# Fitting a minibinder to the UmuC domain of DNA polymerase IV

How does a small protein cover a greasy patch that has polar chemistry woven through it? That is the problem on the UmuC domain of DNA polymerase IV from Staphylococcus haemolyticus, where hydrophobic side chains lie beside lysines, asparagines and exposed backbone. Burying hydrocarbon is generally favorable, but a polar group stripped of water needs a new partner.

Here is the target: IIHIDMDYFFAQVEMRDNPTLKGKPVIVGGKASTRGVVSTASYEARKYGVHSAMPMSQAHKLCPNGYYVRARFDAYREASAVIMSIFKSYTDIVEPMSLDEAYLDITHLVRPDLSASKIATFIRRDIFEQTGLTSSAGVSYNKFLAKLASGMNKPNGMKVIDYNNVNDILMNLDIGDFPGVG

And here is our 70-residue starting binder: QDSPEVKRLKREFMRLVRKLIRAIRRYKKTSSKKEKKRARLKIIRYLQQMIAIATKLSKLAPFWHFDPSQ

Computed backbone of the complex, before any changes:
């Protein structure tokens, strides 16, 4: 199983399409960028404590000099369509979770000279070449571990969790950074 | 339709998710090194149990996935 998760997707698309934002704290709001919650924040903005689902008023207090951008969902859907097309070029067994995230079952493609990690590398390369966007991947023997792995070396990274290293990885987890909990 | 075994495994996985969340909150809230160590050990144990269930589910219910946003 490969889990692909785009790196700070909305913010990355905005930075791709407006290079003056590159390297900046970019905060993407939903339809009401001055009200509501943060959709995505660049890693520069995350250094100030900004995160998705945070109230925009709180984000402004933490990062007053950040670049606040209204979401452009047509652009995000266009990039997502290219990404999903790339996935389907490798396997018919694609489970999209969102615009920027999917599980791929590539078990039938693995052979002695083509490992799951090589396939993940090719997919990430294809995404970057066709969209200009970086992504992260997790490779494992079940979906739960693949998703855990994809978050471990973000951004623009990859992690393999297999039978031989799973216990060592668990014993060395940084609980402070654990996803999905606050 | 899920078999009784798949339903049981899904329920147990979600029970462990709730236990995991509580242990992580305790880990982050406490300043005691002793309590952090205890919470960390619980977190690892819950994750090991969740991985065993996820491995069984990958064989019995290949379209199942965990959505941590829930």
């Amino acid at each position: 199983i490969i889990h692909i998760d785009m790196d700070y997707f909305f913010a990355q698309v905005e930075m791709r399409d407006n290079p003056t934002l590159k390297g900046k704290p970019v905060i993407v709001g939903g339809k009401a960028s001055t009200r509501g919650v943060v959709s995505t924040a660049s890693y520069e903005a995350r250094k100030y404590g900004v995160h998705s689902a945070m109230p925009m008023s709180q984000a402004h207090k933490l990062c007053p000099n950040g670049y606040y951008v209204r979401a452009r969902f047509d652009a995000y859907r266009e990039a997502s369509a290219v990404i999903m097309s790339i996935f389907k070029s490798y396997t018919d067994i694609v489970e999209p979770m969102s615009l920027d995230e999917a599980y791929l079952d590539i078990t039938h493609l693995v052979r002695p000279d083509l490992s799951a990690s090589k396939i993940a590398t090719f997919i990430r390369r294809d995404i970057f070449e066709q969209t200009g966007l970086t992504s992260s991947a997790g490779v494992s023997y079940n979906k739960f571990l693949a998703k855990l792995a994809s978050g471990m070396n973000k951004p623009n990274g990859m992690k393999v969790i297999d039978y031989n290293n799973v216990n060592d990885i668990l014993m060395n987890l940084d609980i402070g950074d654990f996803p999905g909990v606050g | 339709q899920d078999s009784p075994e798949v339903k049981r495994l899904k329920r147990e996985f979600m029970r462990l998710v709730r236990k995991l969340i509580r242990a992580i909150r305790r880990y982050k809230k406490t300043s005691s090194k002793k309590e952090k160590k205890r919470a960390r050990l619980k977190i690892i144990r819950y994750l090991q149990q969740m991985i065993a269930i996820a491995t069984k589910l990958s064989k019995l219910a290949p379209f199942w996935h965990f959505d941590p946003s829930q």

Every structure and every effect on binding here is computed, not measured.

The binder's first helix lies against target F144, I175, F178 and V181. Its second covers much of the same surface, along with L145, L170 and M171, and a trailing loop reaches target K143, M97 and Y103. We compare each design with the best so far, the incumbent.

## 1. I24→L

We begin in the first helix, where binder I24 rests against target I175, F178 and V181. Leucine comes out about level by the score, so we keep isoleucine. L24 holds F178 and V181 but lets go of I175, and binder K28 leaves target G176. Apparently these contacts allow some latitude.

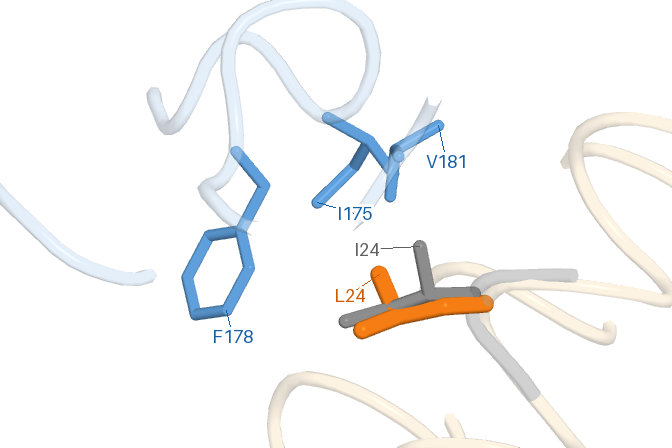
I24→L beside target I175, F178 and V181, with the old side chain gray, the new one orange and target residues blue. Dashes in these pictures mark polar contacts in a single prediction; the description keeps to bonds found in a majority of the models.

## 2. I21→M and F63→S

Binder I21, in the first helix, grazes target V181, while loop residue F63 brushes target E95 and K143. This design is superior by the score and becomes the incumbent.

M21 only skims target G180 and V181, but S63 makes a backbone hydrogen bond to K143, and binder R40 now leans on target I175. Better anchoring of the loop may be the reason, though we cannot credit either substitution alone.

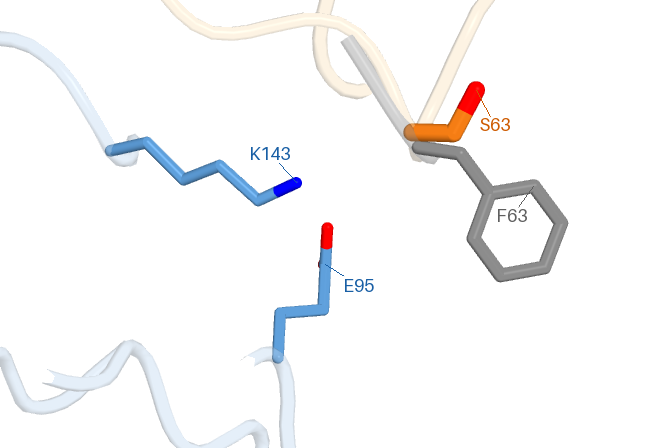
F63→S with target E95 and K143.

## 3. I44→V and M50→W

In the second helix, binder I44 covers target L170 and M171, and M50 meets target F144. By the score, the pair is far inferior, and we drop it. No reliable binding arrangement emerges, so we have no contacts to read. Valine may leave a gap, tryptophan may crowd its neighbors, or both.

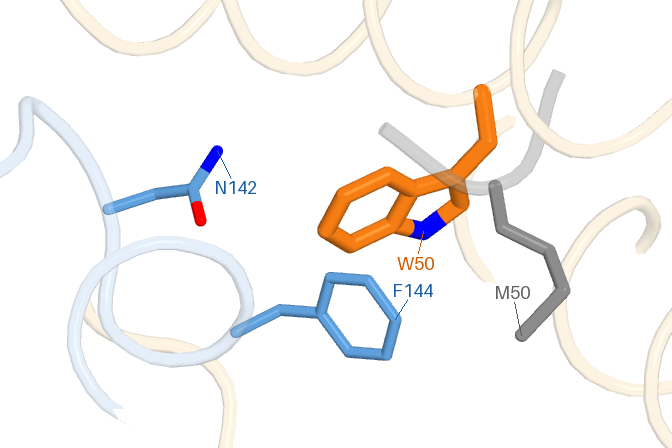
M50→W with target N142 and F144.

## 4. L20→Q and P68→D

Binder L20, in the first helix, has no consistent partner on the target, while loop residue P68 sits against target K147. The result is superior by the score, and both substitutions go forward.

Q20 lightly touches target F178 and P179, as D68 does K147 and G180. Around them the packing reorganizes: target F178 gains binder I43 and I44 while losing I24 and a hydrogen bond from K28, and binder L47 reaches P179. The pair may help by seating the second helix better.

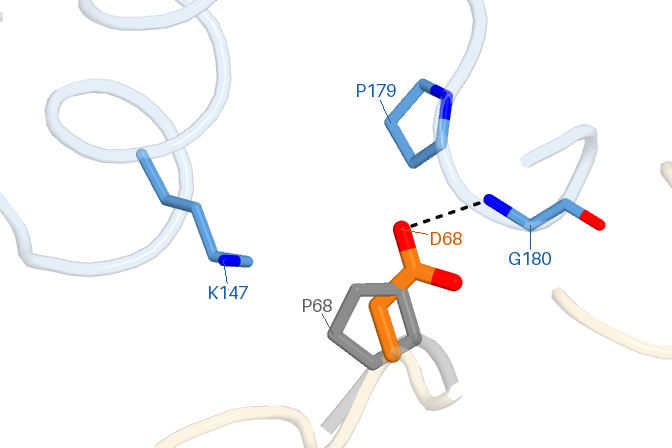
P68→D with target K147, P179 and G180.

## 5. I51→W and A54→G

Both binder positions face target F144 from the second helix, and I51 also touches target L145 and L170. This design is inferior by a wide margin, and the incumbent stays. The binder cannot be placed with confidence. Tryptophan may be too bulky, and glycine tends to loosen helices, but their effects are entangled here.

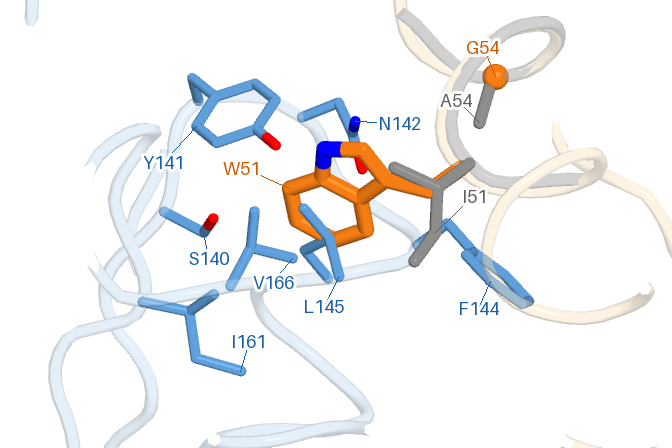
I51→W and A54→G laid onto the earlier pose, with target residues including N142, F144, L145 and V166.

## 6. A54→L

Now we change only binder A54, whose methyl group meets target F144. Leucine proves far inferior by the score and is set aside. It still touches F144, but binder F13 and M50 lose that ring, and S63 loses its backbone hydrogen bond to target K143. The larger side chain probably props the surfaces apart.

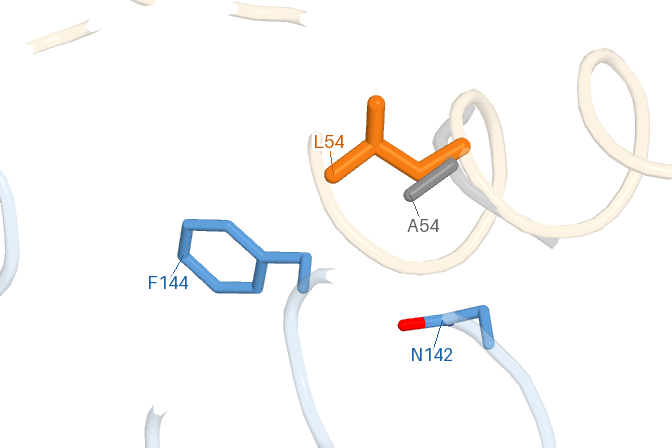
A54→L with target N142 and F144.

## 7. A54→K

The same methyl against target F144 gives way to a long, flexible, charged chain. By the score lysine is greatly inferior, so alanine remains. The prediction settles on no trustworthy complex. Size could again be the trouble, perhaps compounded by the cost of burying a charge.

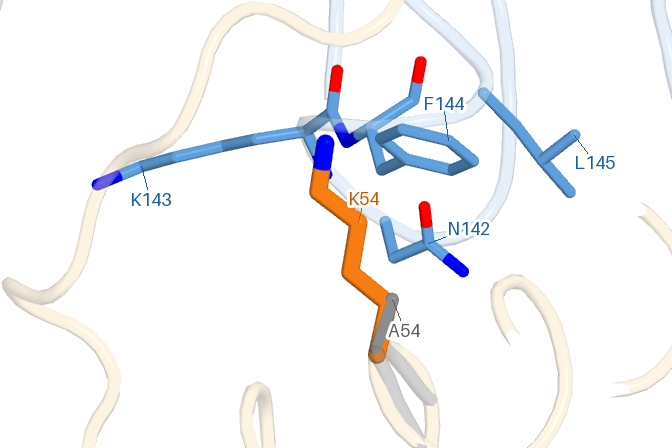
A54→K laid onto the earlier pose, with target N142, K143, F144 and L145.

## 8. I43→A

Binder I43, in the second helix, lies against target F178. Alanine is superior by the score, giving us a new incumbent.

A43 still reaches F178, and the gains appear in the first helix. Binder Q20 now presses on F178 and hydrogen-bonds to the backbone of target P179, while M21 settles against target V181. Trimming one side chain seems to let its neighbors close in.

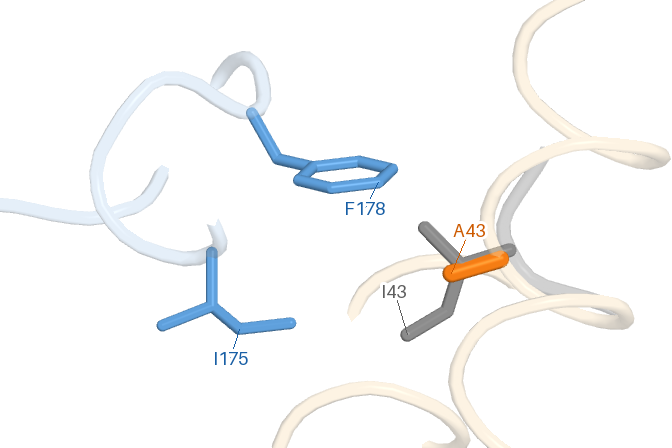
I43→A with target I175 and F178.

## 9. P62→D

In the binder's loop, P62 makes a backbone hydrogen bond to target K143. The aspartate design is far inferior by the score, and we retain proline. D62 finds no lasting contact, the binder shifts, and its H65 comes off target Y103. Proline's ring restricts the backbone, which plausibly holds this loop in register.

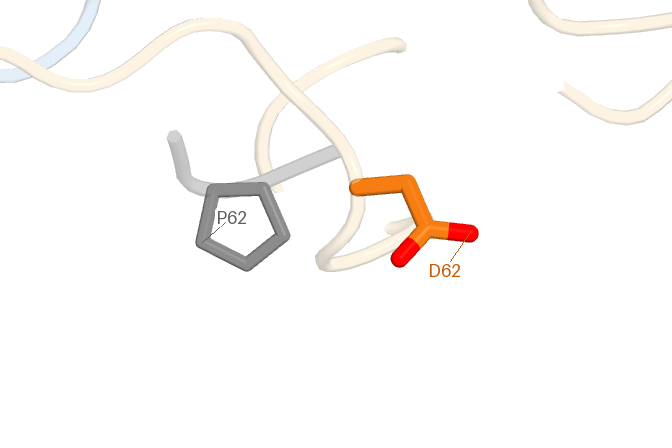
P62→D, with the old binder laid onto the new pose.

## 10. Q20→L and A54→K

Binder Q20 contacts target F178 and bonds to the backbone of P179, while A54 faces target F144. Together the substitutions are heavily inferior by the score, and neither is kept. There is no dependable pose to inspect. Leucine cannot make glutamine's side-chain hydrogen bond, but lysine alone already gives a large loss, so we learn little about position 20.

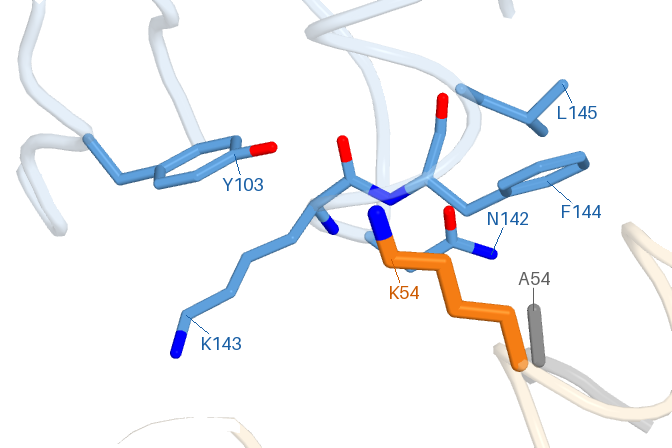
A54→K laid onto the earlier pose, with target Y103, N142, K143, F144 and L145.

## 11. Q48→R

From the second helix, binder Q48 just reaches target N167 and L170. The score is essentially unchanged, as is the incumbent. Arginine skims the same residues and target M171, suggesting a peripheral position with room for a charge.

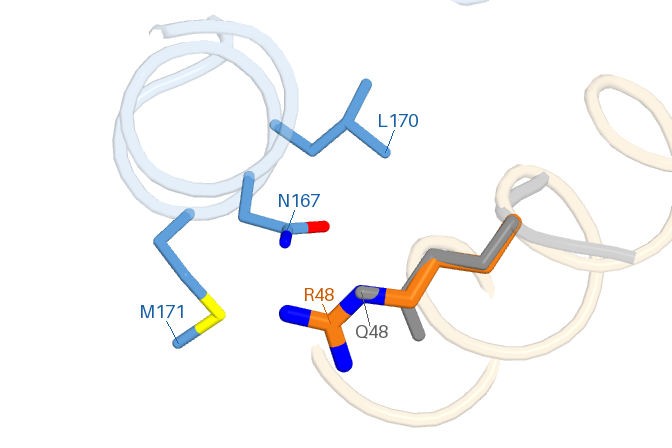
Q48→R with target N167, L170 and M171.

## 12. Y27→R and M50→R

Binder Y27, in the first helix, covers target I175, and M50 spans target F144 and P179. The score puts this design far below the incumbent, which stands.

R27 keeps I175, while R50 keeps F144 and hydrogen-bonds to the P179 backbone. Other contacts appear, including a hydrogen bond from binder Q48 to target N167. However, binder M21, I24 and H65 lose target G180, V181 and Y103, respectively. New polar bonds may not repay lost packing and two charges beside hydrophobic surface.

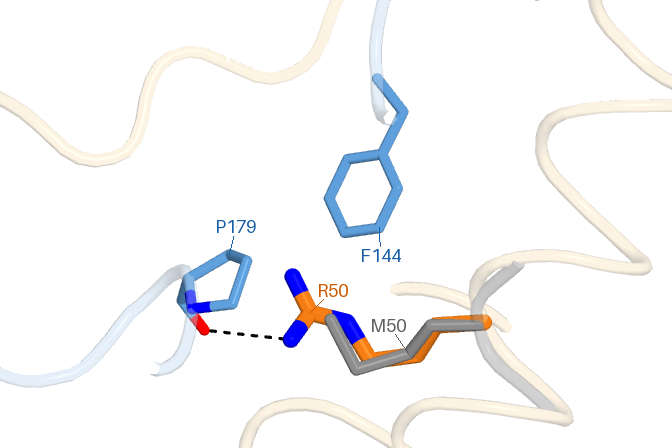
M50→R with target F144 and P179.

## 13. L47→I and A54→Y

Binder L47, in the second helix, bridges target F144, L170, F178 and P179, and A54 shares F144. We get a design that is far inferior by the score, and we discard it.

I47 loses F144, while Y54 spreads across target N142, K143 and F144. Binder Q48 gains a bond to target N167, but Q20 loses F178 and P179, and M21 loses target V181. Bulk at 54 is a likely culprit, although the altered branching at 47 may contribute.

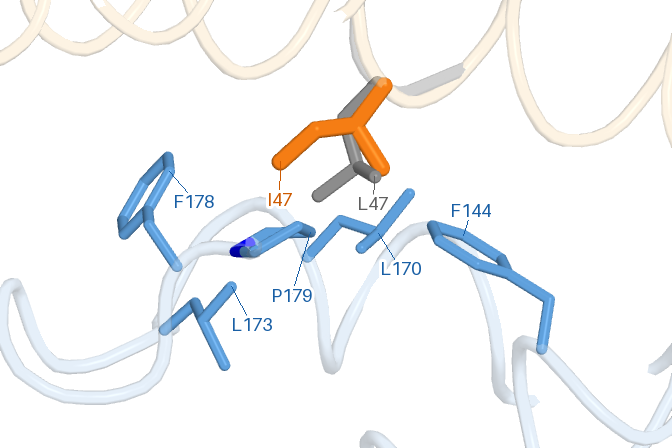
L47→I with target F144, L170, L173, F178 and P179.

## 14. T55→N and F66→Y

Binder T55, in the second helix, hydrogen-bonds to target N142, and loop residue F66 rests on target F144 and P179. It is roughly a tie by the score, so the incumbent holds. N55 preserves the bond and adds contact with target Y141, while Y66 keeps both partners. Each replacement seems to do its predecessor's job.

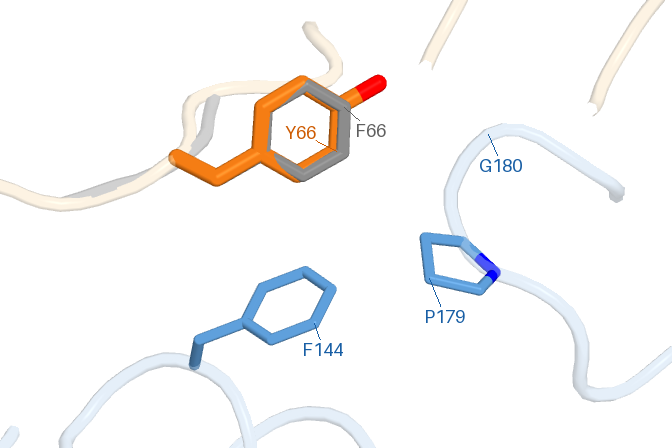
F66→Y with target F144, P179 and G180.

## 15. K37→R and F66→Y

Binder K37, in the second helix, makes no persistent target contact, and F66 again starts against target F144 and P179. This design is about equal by the score and is not adopted. R37 remains unengaged, and Y66 packs as phenylalanine does, so the extra hydroxyl appears to be tolerated.

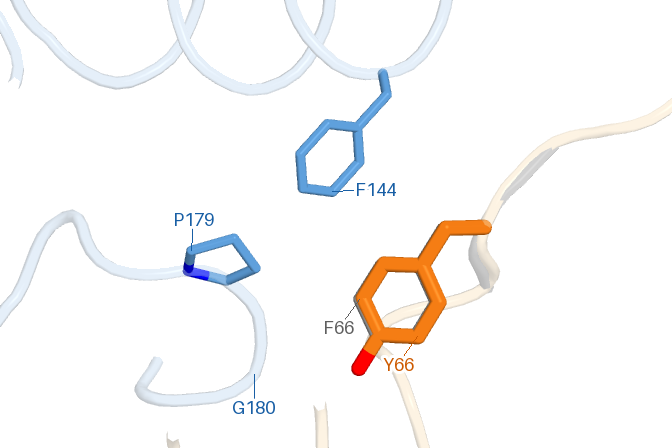
F66→Y beside target F144, P179 and G180.

## What this target asks of a binder

Our best is design 8, which carries L20→Q, I21→M, I43→A, F63→S and P68→D. It is far superior to the start by the score, and its interface is predicted with confidence.

Its sequence is: QDSPEVKRLKREFMRLVRKQMRAIRRYKKTSSKKEKKRARLKAIRYLQQMIAIATKLSKLAPSWHFDDSQ

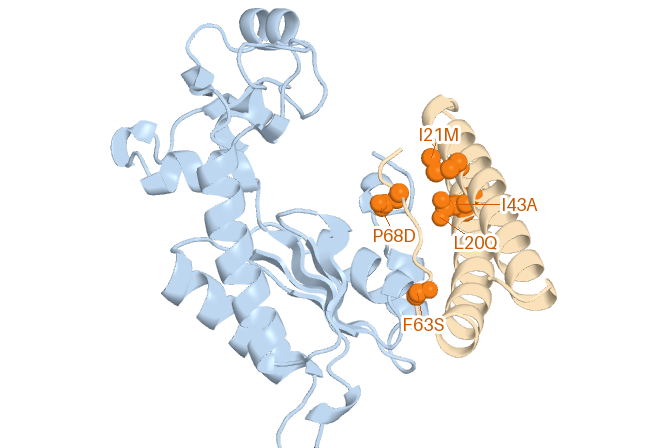
The final complex, with the target pale blue, the binder pale orange and side chains that differ from the start as orange spheres.

The predictions favor a closely fitted hydrophobic face. Binder I44, L47, M50 and I51 cover the target patch around F144, L170 and F178, flanked by F13, M21, I24, Y27 and an aromatic ring at 66. Small residues matter too: alanine is preferred to isoleucine at binder 43, and to leucine or lysine at 54.

Around that face, the favored design supplies polar partners. Binder Q20 bonds to the target backbone at P179, R40 to the backbone at M171 and L173, and T55 to N142. In the binder's loop, P62 and S63 hold target K143 through backbone hydrogen bonds, while H65 lies against target M97 and Y103.

The predictions most clearly disfavor bulk at binder 54 and aspartate in place of P62. On the weaker evidence of paired substitutions, they also discourage tryptophan at 50 or 51, glycine at 54, and arginines at 27 and 50. Throughout, they favor side chains that leave their neighbors room to reach the target.